# Tuning a minibinder against a Pelagovum pacificum Aha1-like protein

The target is the Activator of Hsp90 ATPase homologue 1/2-like C-terminal domain-containing protein from Pelagovum pacificum.

Target sequence: MQKGNDDRCREPCRLRIMSDLLTDTVTAERHLAATPARVFAAYSDPTERATWGAPSDGEAYIVEAEDFREGGTEIVRCGPAENPQVTVETFYHAIRQDALIVLTEVIRHDGTLLACNLTTIELSGTPDGTQIKIIAQVTSFVGASMIRNTENGHNGSLDSLAEYLDG

Starting minibinder, 89 residues: MPITSEEFVNLPPEELEALAREQMPSPEDAREFLLEIFRSAPSKDMKYEVMFQIQNLLYLARSEDFPDGKEEYVEMFQDVLDEVARELQ

Predicted starting complex, target first:
């Protein structure tokens, strides 16, 4: 039997997870008064996403290098309008017309890795429109506030999408 | 300073909103309070956690439940976020 004096293996791992790495799953849902095809087009058209994805309060949302297809990628730069230093690199893994988008995201600030997410966007037709559900499994490298920020970000994006589709 | 960086970043949304009402009675007070928390954070990782908690405050300020004067608070929180992002470079 090996000497069990390796404190890293025998101590609780509480310190390893307290300040550096945390994972959680967040969800956001909304009923939209638009057809699944109309909602899907708002995601698949980069001009539309740049319009409704941009917060009106001085924040940038710049869609670059976009390729909306299975196996495609995109880069979004976002943050303060003068110097948007957050980048979101997306890989599209599954896309089902008018129904489903499955993607991963790598989020960086000025090169520093902040989070990696697996995100599923599900559209379900209803008599009066579409139920949209966003499920994101988040790995945060900067603690729990990033996970809450991701949930808030998805809810805020659905608010913006709803306003965009009404206008 | 009545709250540490670690305490601040661990506040759930209800307590974060209550703290804002108590410690941020004006946009100028909010700026000073948040910058002190950010600058007192002991590590770069904690500074990122503070930055994202400030972004969570911005989300709360945009909600229908935030108190009067929300446009001024939203503008000030965005200015703070711009400043702390520059300091993190």
């Amino acid at each position: 039997m090996q000497k069990g004096n390796d404190d890293r293996c025998r101590e609780p791992c509480r310190l390893r997870i307290m300040s550096d790495l945390l994972t959680d799953t967040v969800t956001a849902e909304r009923h939209l008064a638009a057809t699944p095809a109309r909602v899907f087009a708002a995601y698949s058209d980069p001009t539309e996403r740049a319009t409704w994805g941009a917060p009106s309060d001085g924040e940038a949302y710049i869609v670059e290098a976009e390729d909306f297809r299975e196996g495609g990628t995109e880069i979004v730069r976002c943050g303060p309008a003068e110097n948007p230093q957050v980048t979101v690199e997306t890989f599209y893994h599954a896309i089902r017309q008018d129904a489903l988008i499955v993607l991963t995201e790598v989020i960086r600030h000025d090169g520093t890795l902040l989070a990696c997410n697996l995100t599923t966007i599900e559209l379900s037709g209803t008599p009066d429109g579409t139920q949209i559900k966003i499920i994101a499994q988040v790995t945060s490298f900067v603690g729990a506030s990033m996970i809450r920020n991701t949930e808030n970000g998805h809810n805020g994006s659905l608010d913006s999408l709803a306003e965009y589709l009404d206008g | 300073m009545p709250i540490t960086s670690e305490e601040f970043v661990n506040l759930p949304p209800e307590e974060l909103e209550a703290l804002a009402r108590e410690q941020m009675p004006s946009p100028e007070d909010a700026r000073e309070f948040l910058l002190e928390i950010f600058r007192s954070a002991p590590s770069k990782d904690m500074k990122y956690e503070v930055m994202f908690q400030i972004q969570n405050l911005l989300y709360l300020a945009r909600s229908e439940d935030f108190p009067d004067g929300k446009e001024e608070y939203v503008e000030m929180f965005q200015d703070v976020l711009d400043e702390v992002a520059r300091e993190l470079q």

The site centres on a helical stretch of the target from Ala144 to Asp159. Around it lie strand residues His109, Thr112 and Leu114, and loops carrying Ser56 to Glu59, Pro80 to Gln85, and Val142. The binder meets this surface mainly with its fourth helix.

All structures and binding changes here are computed predictions, unconfirmed by measurement. Each round mutates the best design so far, called the incumbent.

## Round 1: Tyr59Glu + Val74Ala

With Tyr59Glu + Val74Ala, binding is predicted to drop sharply. Binder Tyr59 lies against target Asn152, while Val74, on helix 5, makes no steady contact. The variant has no reliable pose. Losing the ring or shrinking the valine could be responsible, and both mutations are discarded.

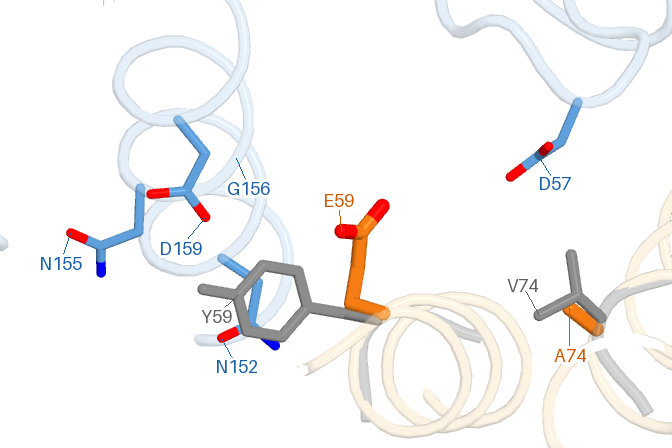
Tyr59Glu + Val74Ala on the earlier pose near target Asn152 and Asp159, with old side chains gray, new ones orange and target residues blue. Each close-up shows one of several predicted models, with close polar atoms joined by dashes; the description keeps to bonds found in a majority of the models.

## Round 2: Leu88Met

Versus the incumbent, Leu88Met is predicted to be a far weaker binder. Leu88, on binder helix 5, only grazes target His109, yet with methionine the complex cannot be modelled confidently. So light a contact does not explain the loss. Leucine stays.

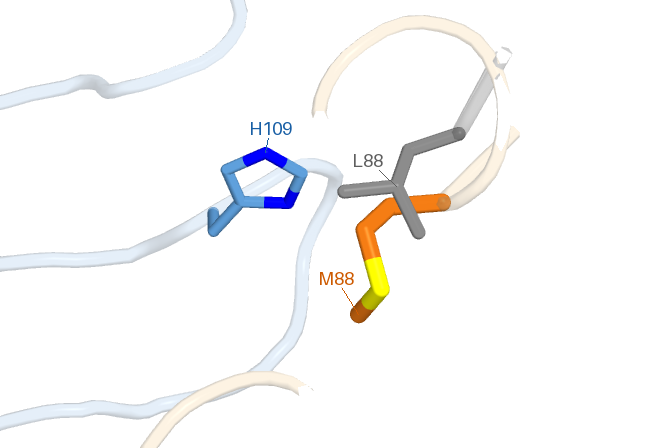
Leu88Met beside target His109.

## Round 3: Leu11Lys

The predicted consequence of Leu11Lys is greatly weakened binding. This binder loop residue hydrogen-bonds through its backbone to target Arg148, and the variant finds no dependable pose. Lysine retains that backbone, so the cause may be a disturbed loop or added positive charge. The mutation is dropped.

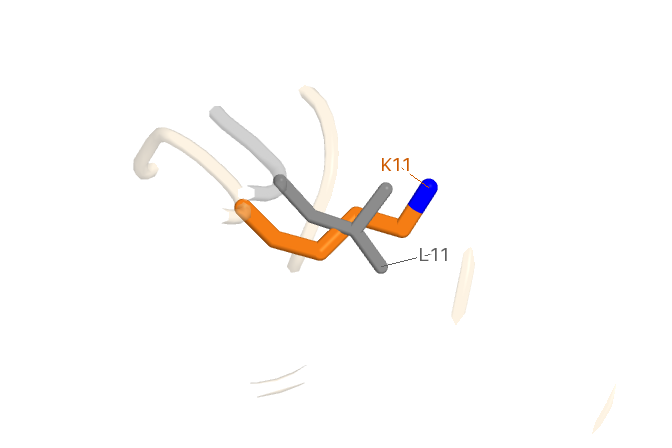
Leu11Lys, with no target residue close enough to draw.

## Round 4: Val9Asp

Val9Asp appears to impair modelled binding severely. Val9, on binder helix 1, just brushes target Ser145 and Arg148, and aspartate leaves the pose uncertain. A charge replacing a hydrophobic group may unsettle the binder's own packing. Valine remains.

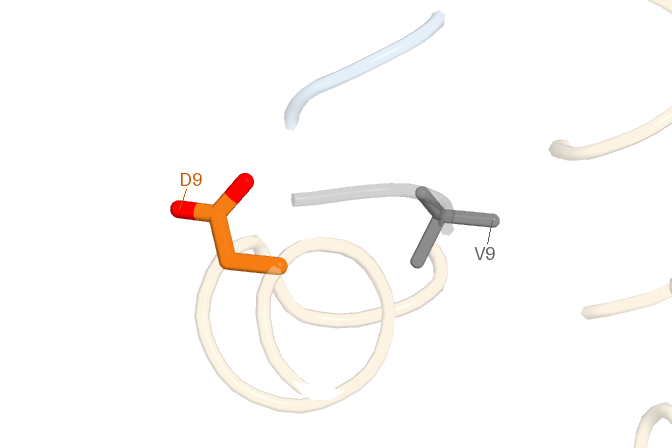
Val9Asp on the earlier pose, with no target residue close enough to draw.

## Round 5: Glu49Gln

The Glu49Gln variant keeps its predicted affinity. Both side chains, on binder helix 4, rest against target Val142 and Gly143, and the backbone hydrogen bond to Ser145 persists. The negative charge seems dispensable, but the incumbent stands.

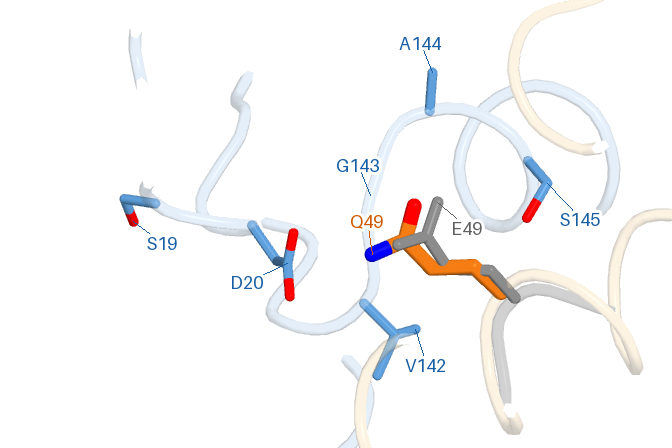
Glu49Gln by target Val142, Gly143 and Ser145.

## Round 6: Glu49Gln + Tyr59Phe

If Glu49Gln + Tyr59Phe is applied, binding is expected to stay flat. Binder Gln49 holds the old contacts and adds a hydrogen bond to target Asp20. Phe59 still lies on target Asn152 and also reaches Gly153, suggesting that the tyrosine hydroxyl matters little. Neither mutation is adopted.

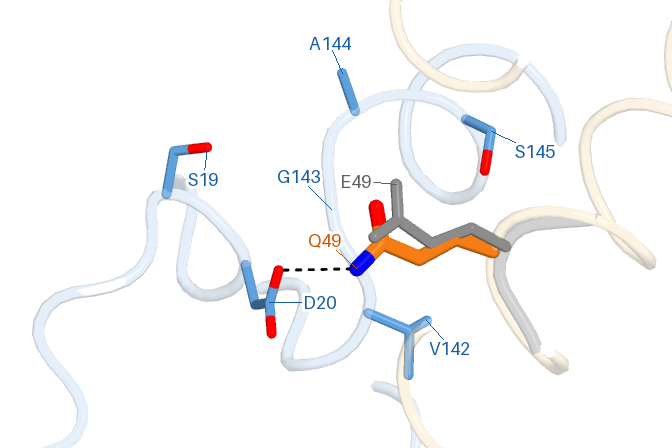
Glu49Gln near target Asp20, Val142 and Ser145.

## Round 7: Glu49Lys + Phe52His

Glu49Lys + Phe52His is probably a much weaker binder than the incumbent, according to the prediction. Binder Phe52, on helix 4, nestles among target Leu114, Val142, Ser145, Met146 and Asn149, with Glu49 alongside on Val142. No convincing pose survives. Polar histidine may suit this largely hydrophobic patch poorly, but the charge reversal could also be responsible. Both are rejected.

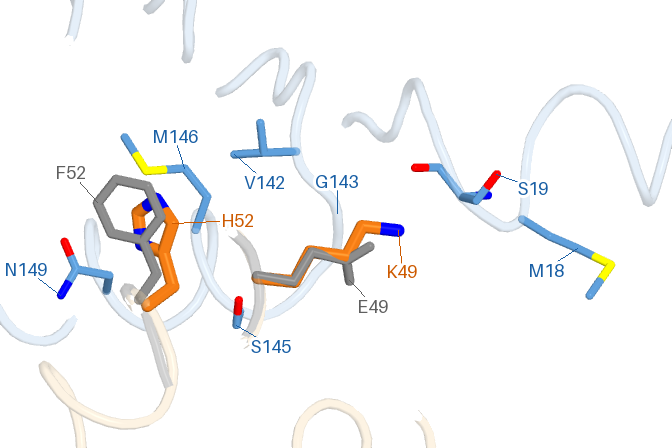
Phe52His + Glu49Lys on the earlier pose, by target Val142, Ser145, Met146 and Asn149.

## Round 8: Gln55Glu

The computed consequence of Gln55Glu is a steep loss of binding. Gln55, on binder helix 4, lightly touches target Asn149, and the glutamate variant cannot be placed reliably. The shape hardly changes, so the likely problem is negative charge near the target's acidic Asp57 and Glu59. Glutamine stays.

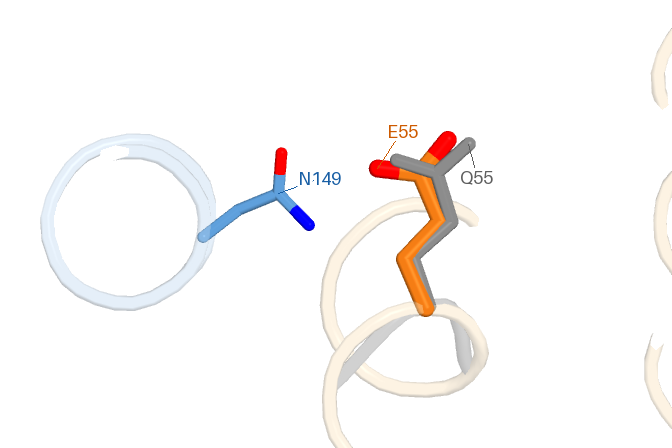
Gln55Glu on the earlier pose, beside target Asn149.

## Round 9: Leu58Lys

Leu58Lys appears to improve predicted binding. Leucine at this helix 4 position has no steady target contact, whereas lysine hydrogen-bonds to target Ser56. Its long, positive side chain plausibly complements that acidic loop. This variant becomes the incumbent.

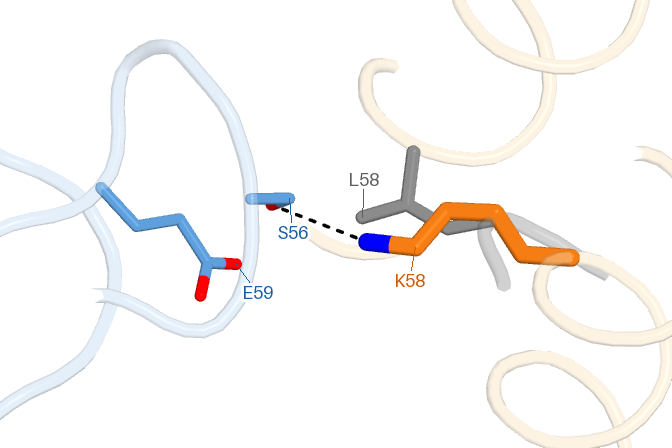
Leu58Lys near target Ser56 and Glu59.

## Round 10: Phe52Trp + Tyr59Phe

The Phe52Trp + Tyr59Phe variant loses much of its predicted affinity. Binder Trp52 retains most of phenylalanine's partners but trades target Val142 for Val86. Phe59 stays on target Asn152, and binder Met51 gains contact with His109. Since Tyr59Phe was tolerated in round 6, the bulkier tryptophan is the likelier cause, though it is not tested alone. The pair is discarded.

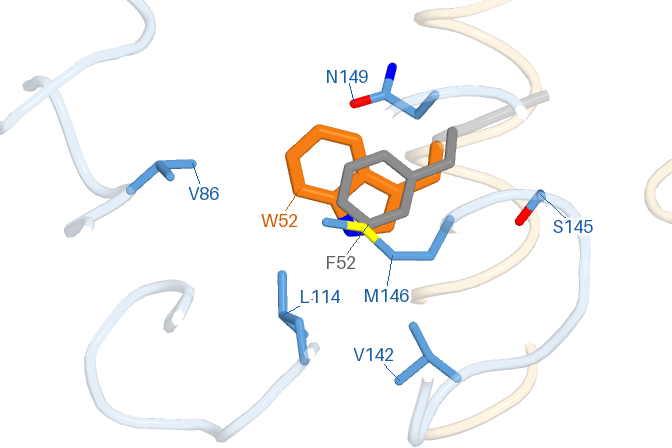
Phe52Trp among target Val86, Leu114, Val142, Met146 and Asn149.

## Round 11: Tyr48Leu

With Tyr48Leu, binding is predicted to rise. Binder Tyr48, on helix 4, hydrogen-bonds to target His109 and packs against it, Thr112, Leu114 and Val142. Leucine gives up the hydrogen bonds and Leu114.

Elsewhere, binder Leu88 settles onto His109, and the Ala85 backbone replaces Gln89 in bonding to target Gln85. Binder Glu49 and Asp82 lose their packing on Gly143 and Pro80, respectively. The smaller side chain may let helix 5 seat better. Leu48 joins Lys58 in the incumbent.

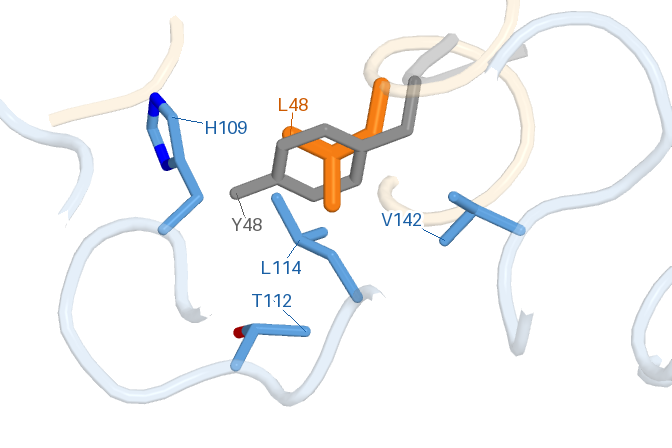
Tyr48Leu by target His109, Thr112, Leu114 and Val142.

## Round 12: Gln78Tyr

Versus the incumbent, Gln78Tyr is predicted to be the weaker binder. Gln78, on binder helix 5, packs against target Glu59 and hydrogen-bonds to it. Tyrosine only skims Ser56 and Asp57, so the ring apparently cannot replace the flexible amide here. Glutamine is retained.

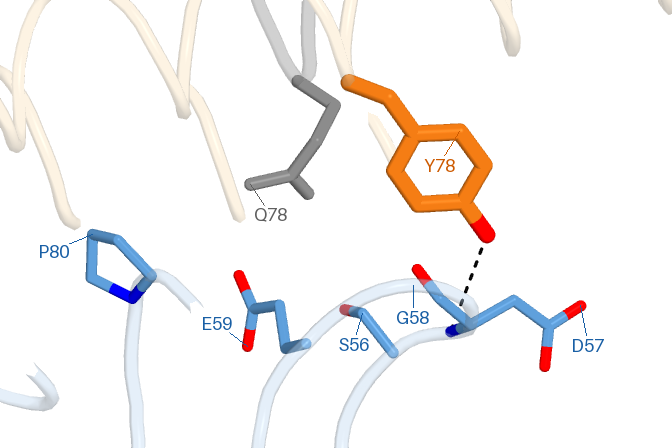
Gln78Tyr beside target Ser56, Asp57 and Glu59.

## Round 13: Asn56Ser

The predicted consequence of Asn56Ser is drastically weakened binding. Binder Asn56, on helix 4, hydrogen-bonds to the target backbone at Ser145 and Asn149 and to the Asn149 and Asn152 side chains, while resting on Arg148. Serine hardly reaches Arg148 and Asn149, and binder Gln55 also loses a hydrogen bond to Asn149. Serine seems too short to sustain this network, so asparagine stays.

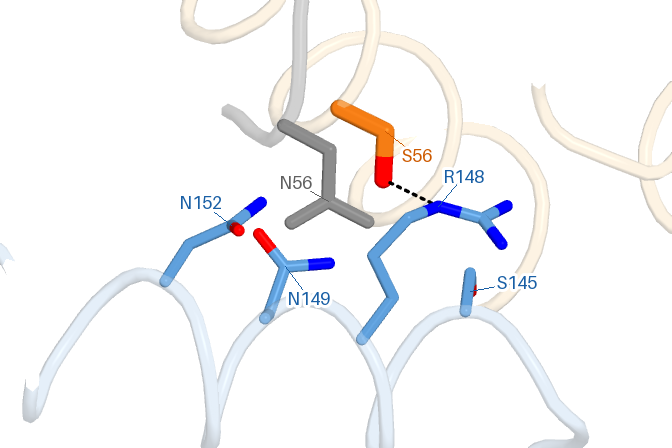
Asn56Ser facing target Ser145, Arg148, Asn149 and Asn152.

## Round 14: Ala85Ser

Ala85Ser appears to leave computed binding about the same. Ala85, on binder helix 5, makes a backbone hydrogen bond to target Gln85, whereas serine only brushes Gln85 and Pro80. That bond may contribute little. The incumbent is unchanged.

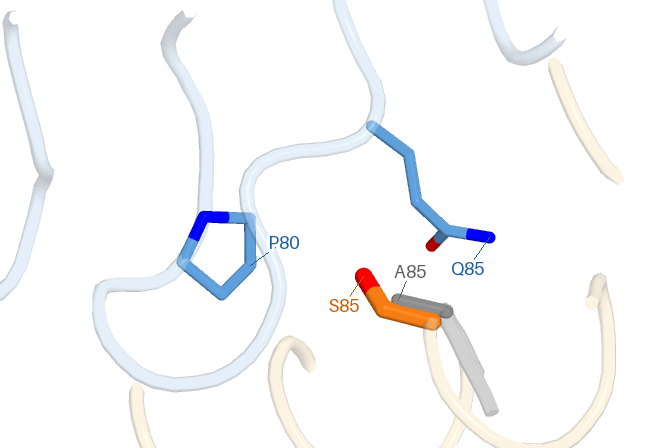
Ala85Ser near target Pro80 and Gln85.

## Round 15: Gln55Tyr + Asp82Ala

The Gln55Tyr + Asp82Ala variant gains predicted affinity. Binder position 55 exchanges its hydrogen bond to target Asn149 for one to Glu59, with the ring lying on Ser56 and Glu59. On helix 5, Ala82 grazes target Pro80, as aspartate did, and now Glu82 too.

Binder Arg62 gains a salt bridge to Asp159, and Tyr59 reaches Asn155. Lost are binder Leu48's packing on Thr112, one Asn56 hydrogen bond to Asn149, and Gln78's bond to Glu59. Both the ring's reach and the removal of an acid near target Glu82 could help, and their effects cannot be separated. Both are carried forward.

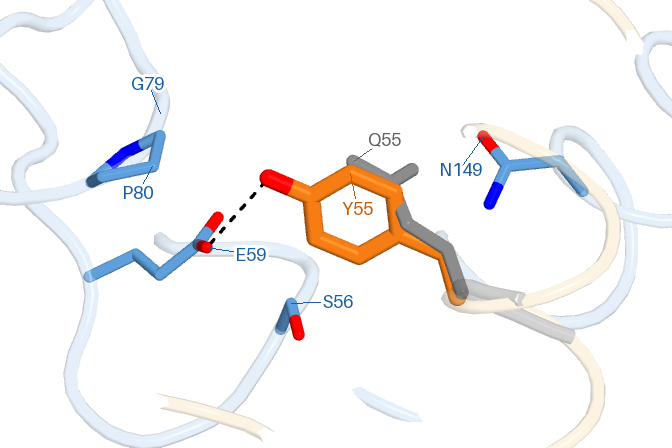
Gln55Tyr among target Ser56, Glu59, Pro80 and Asn149.

## Round 16: Ala85Ser

If Ala85Ser is applied to this incumbent, binding is expected to hold level. Binder Ala85 rests on target Pro80 and bonds through its backbone to Gln85. Serine instead hydrogen-bonds to Gln85 and His109, while binder Leu48 gains packing on Thr112 and Leu114, and Ala82 on Pro80. The extra contacts bring no clear benefit, so alanine stays.

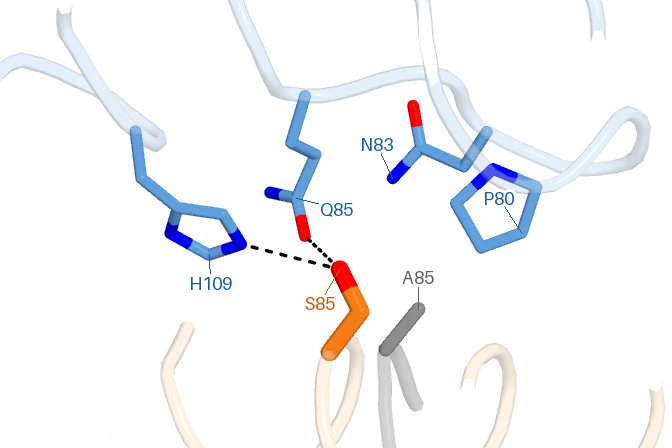
Ala85Ser near target Pro80, Gln85 and His109.

## The resulting design

The best design comes from round 15 and carries Tyr48Leu + Gln55Tyr + Leu58Lys + Asp82Ala. It is predicted to bind far better than the start, with a confidently modelled interface.

Final sequence: MPITSEEFVNLPPEELEALAREQMPSPEDAREFLLEIFRSAPSKDMKLEVMFQIYNLKYLARSEDFPDGKEEYVEMFQDVLAEVARELQ

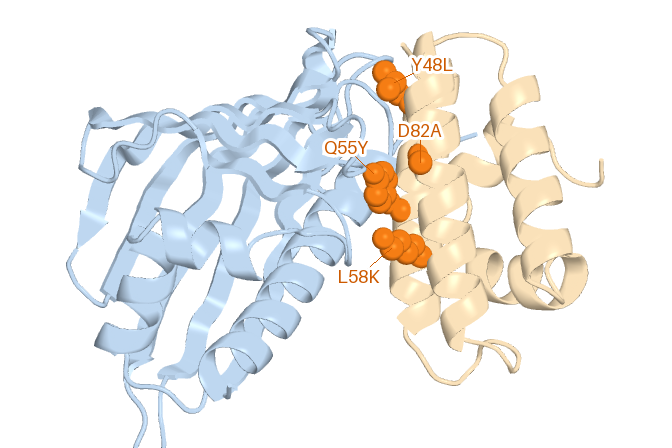
The final complex, with the target pale blue, the binder pale orange and side chains that differ from the start as orange spheres.

## What this target wants

The predictions favor a binder anchored by helix 4, with Phe52 on target Leu114 and Met146, and Asn56 hydrogen-bonded to the target helix. Binder position 48 does better with leucine than tyrosine beside His109. Position 59 accepts tyrosine or phenylalanine against Asn152, and position 49 glutamate or glutamine.

Along the target's acidic edge, they favor hydrogen-bond donors and positive charge: binder Lys58 at Ser56 and Asp57, Arg62 at Asp57 and Asp159, and Tyr55 at Glu59, the last tested only together with Ala82. On helix 5, Gln78 is preferred to tyrosine, and position 85 takes alanine or serine.

They argue against an acid at binder position 55, shortening Asn56, and probably histidine or tryptophan at 52. Charges at 9 and 11 and methionine at 88 are also disfavored, even though these positions touch the target only lightly.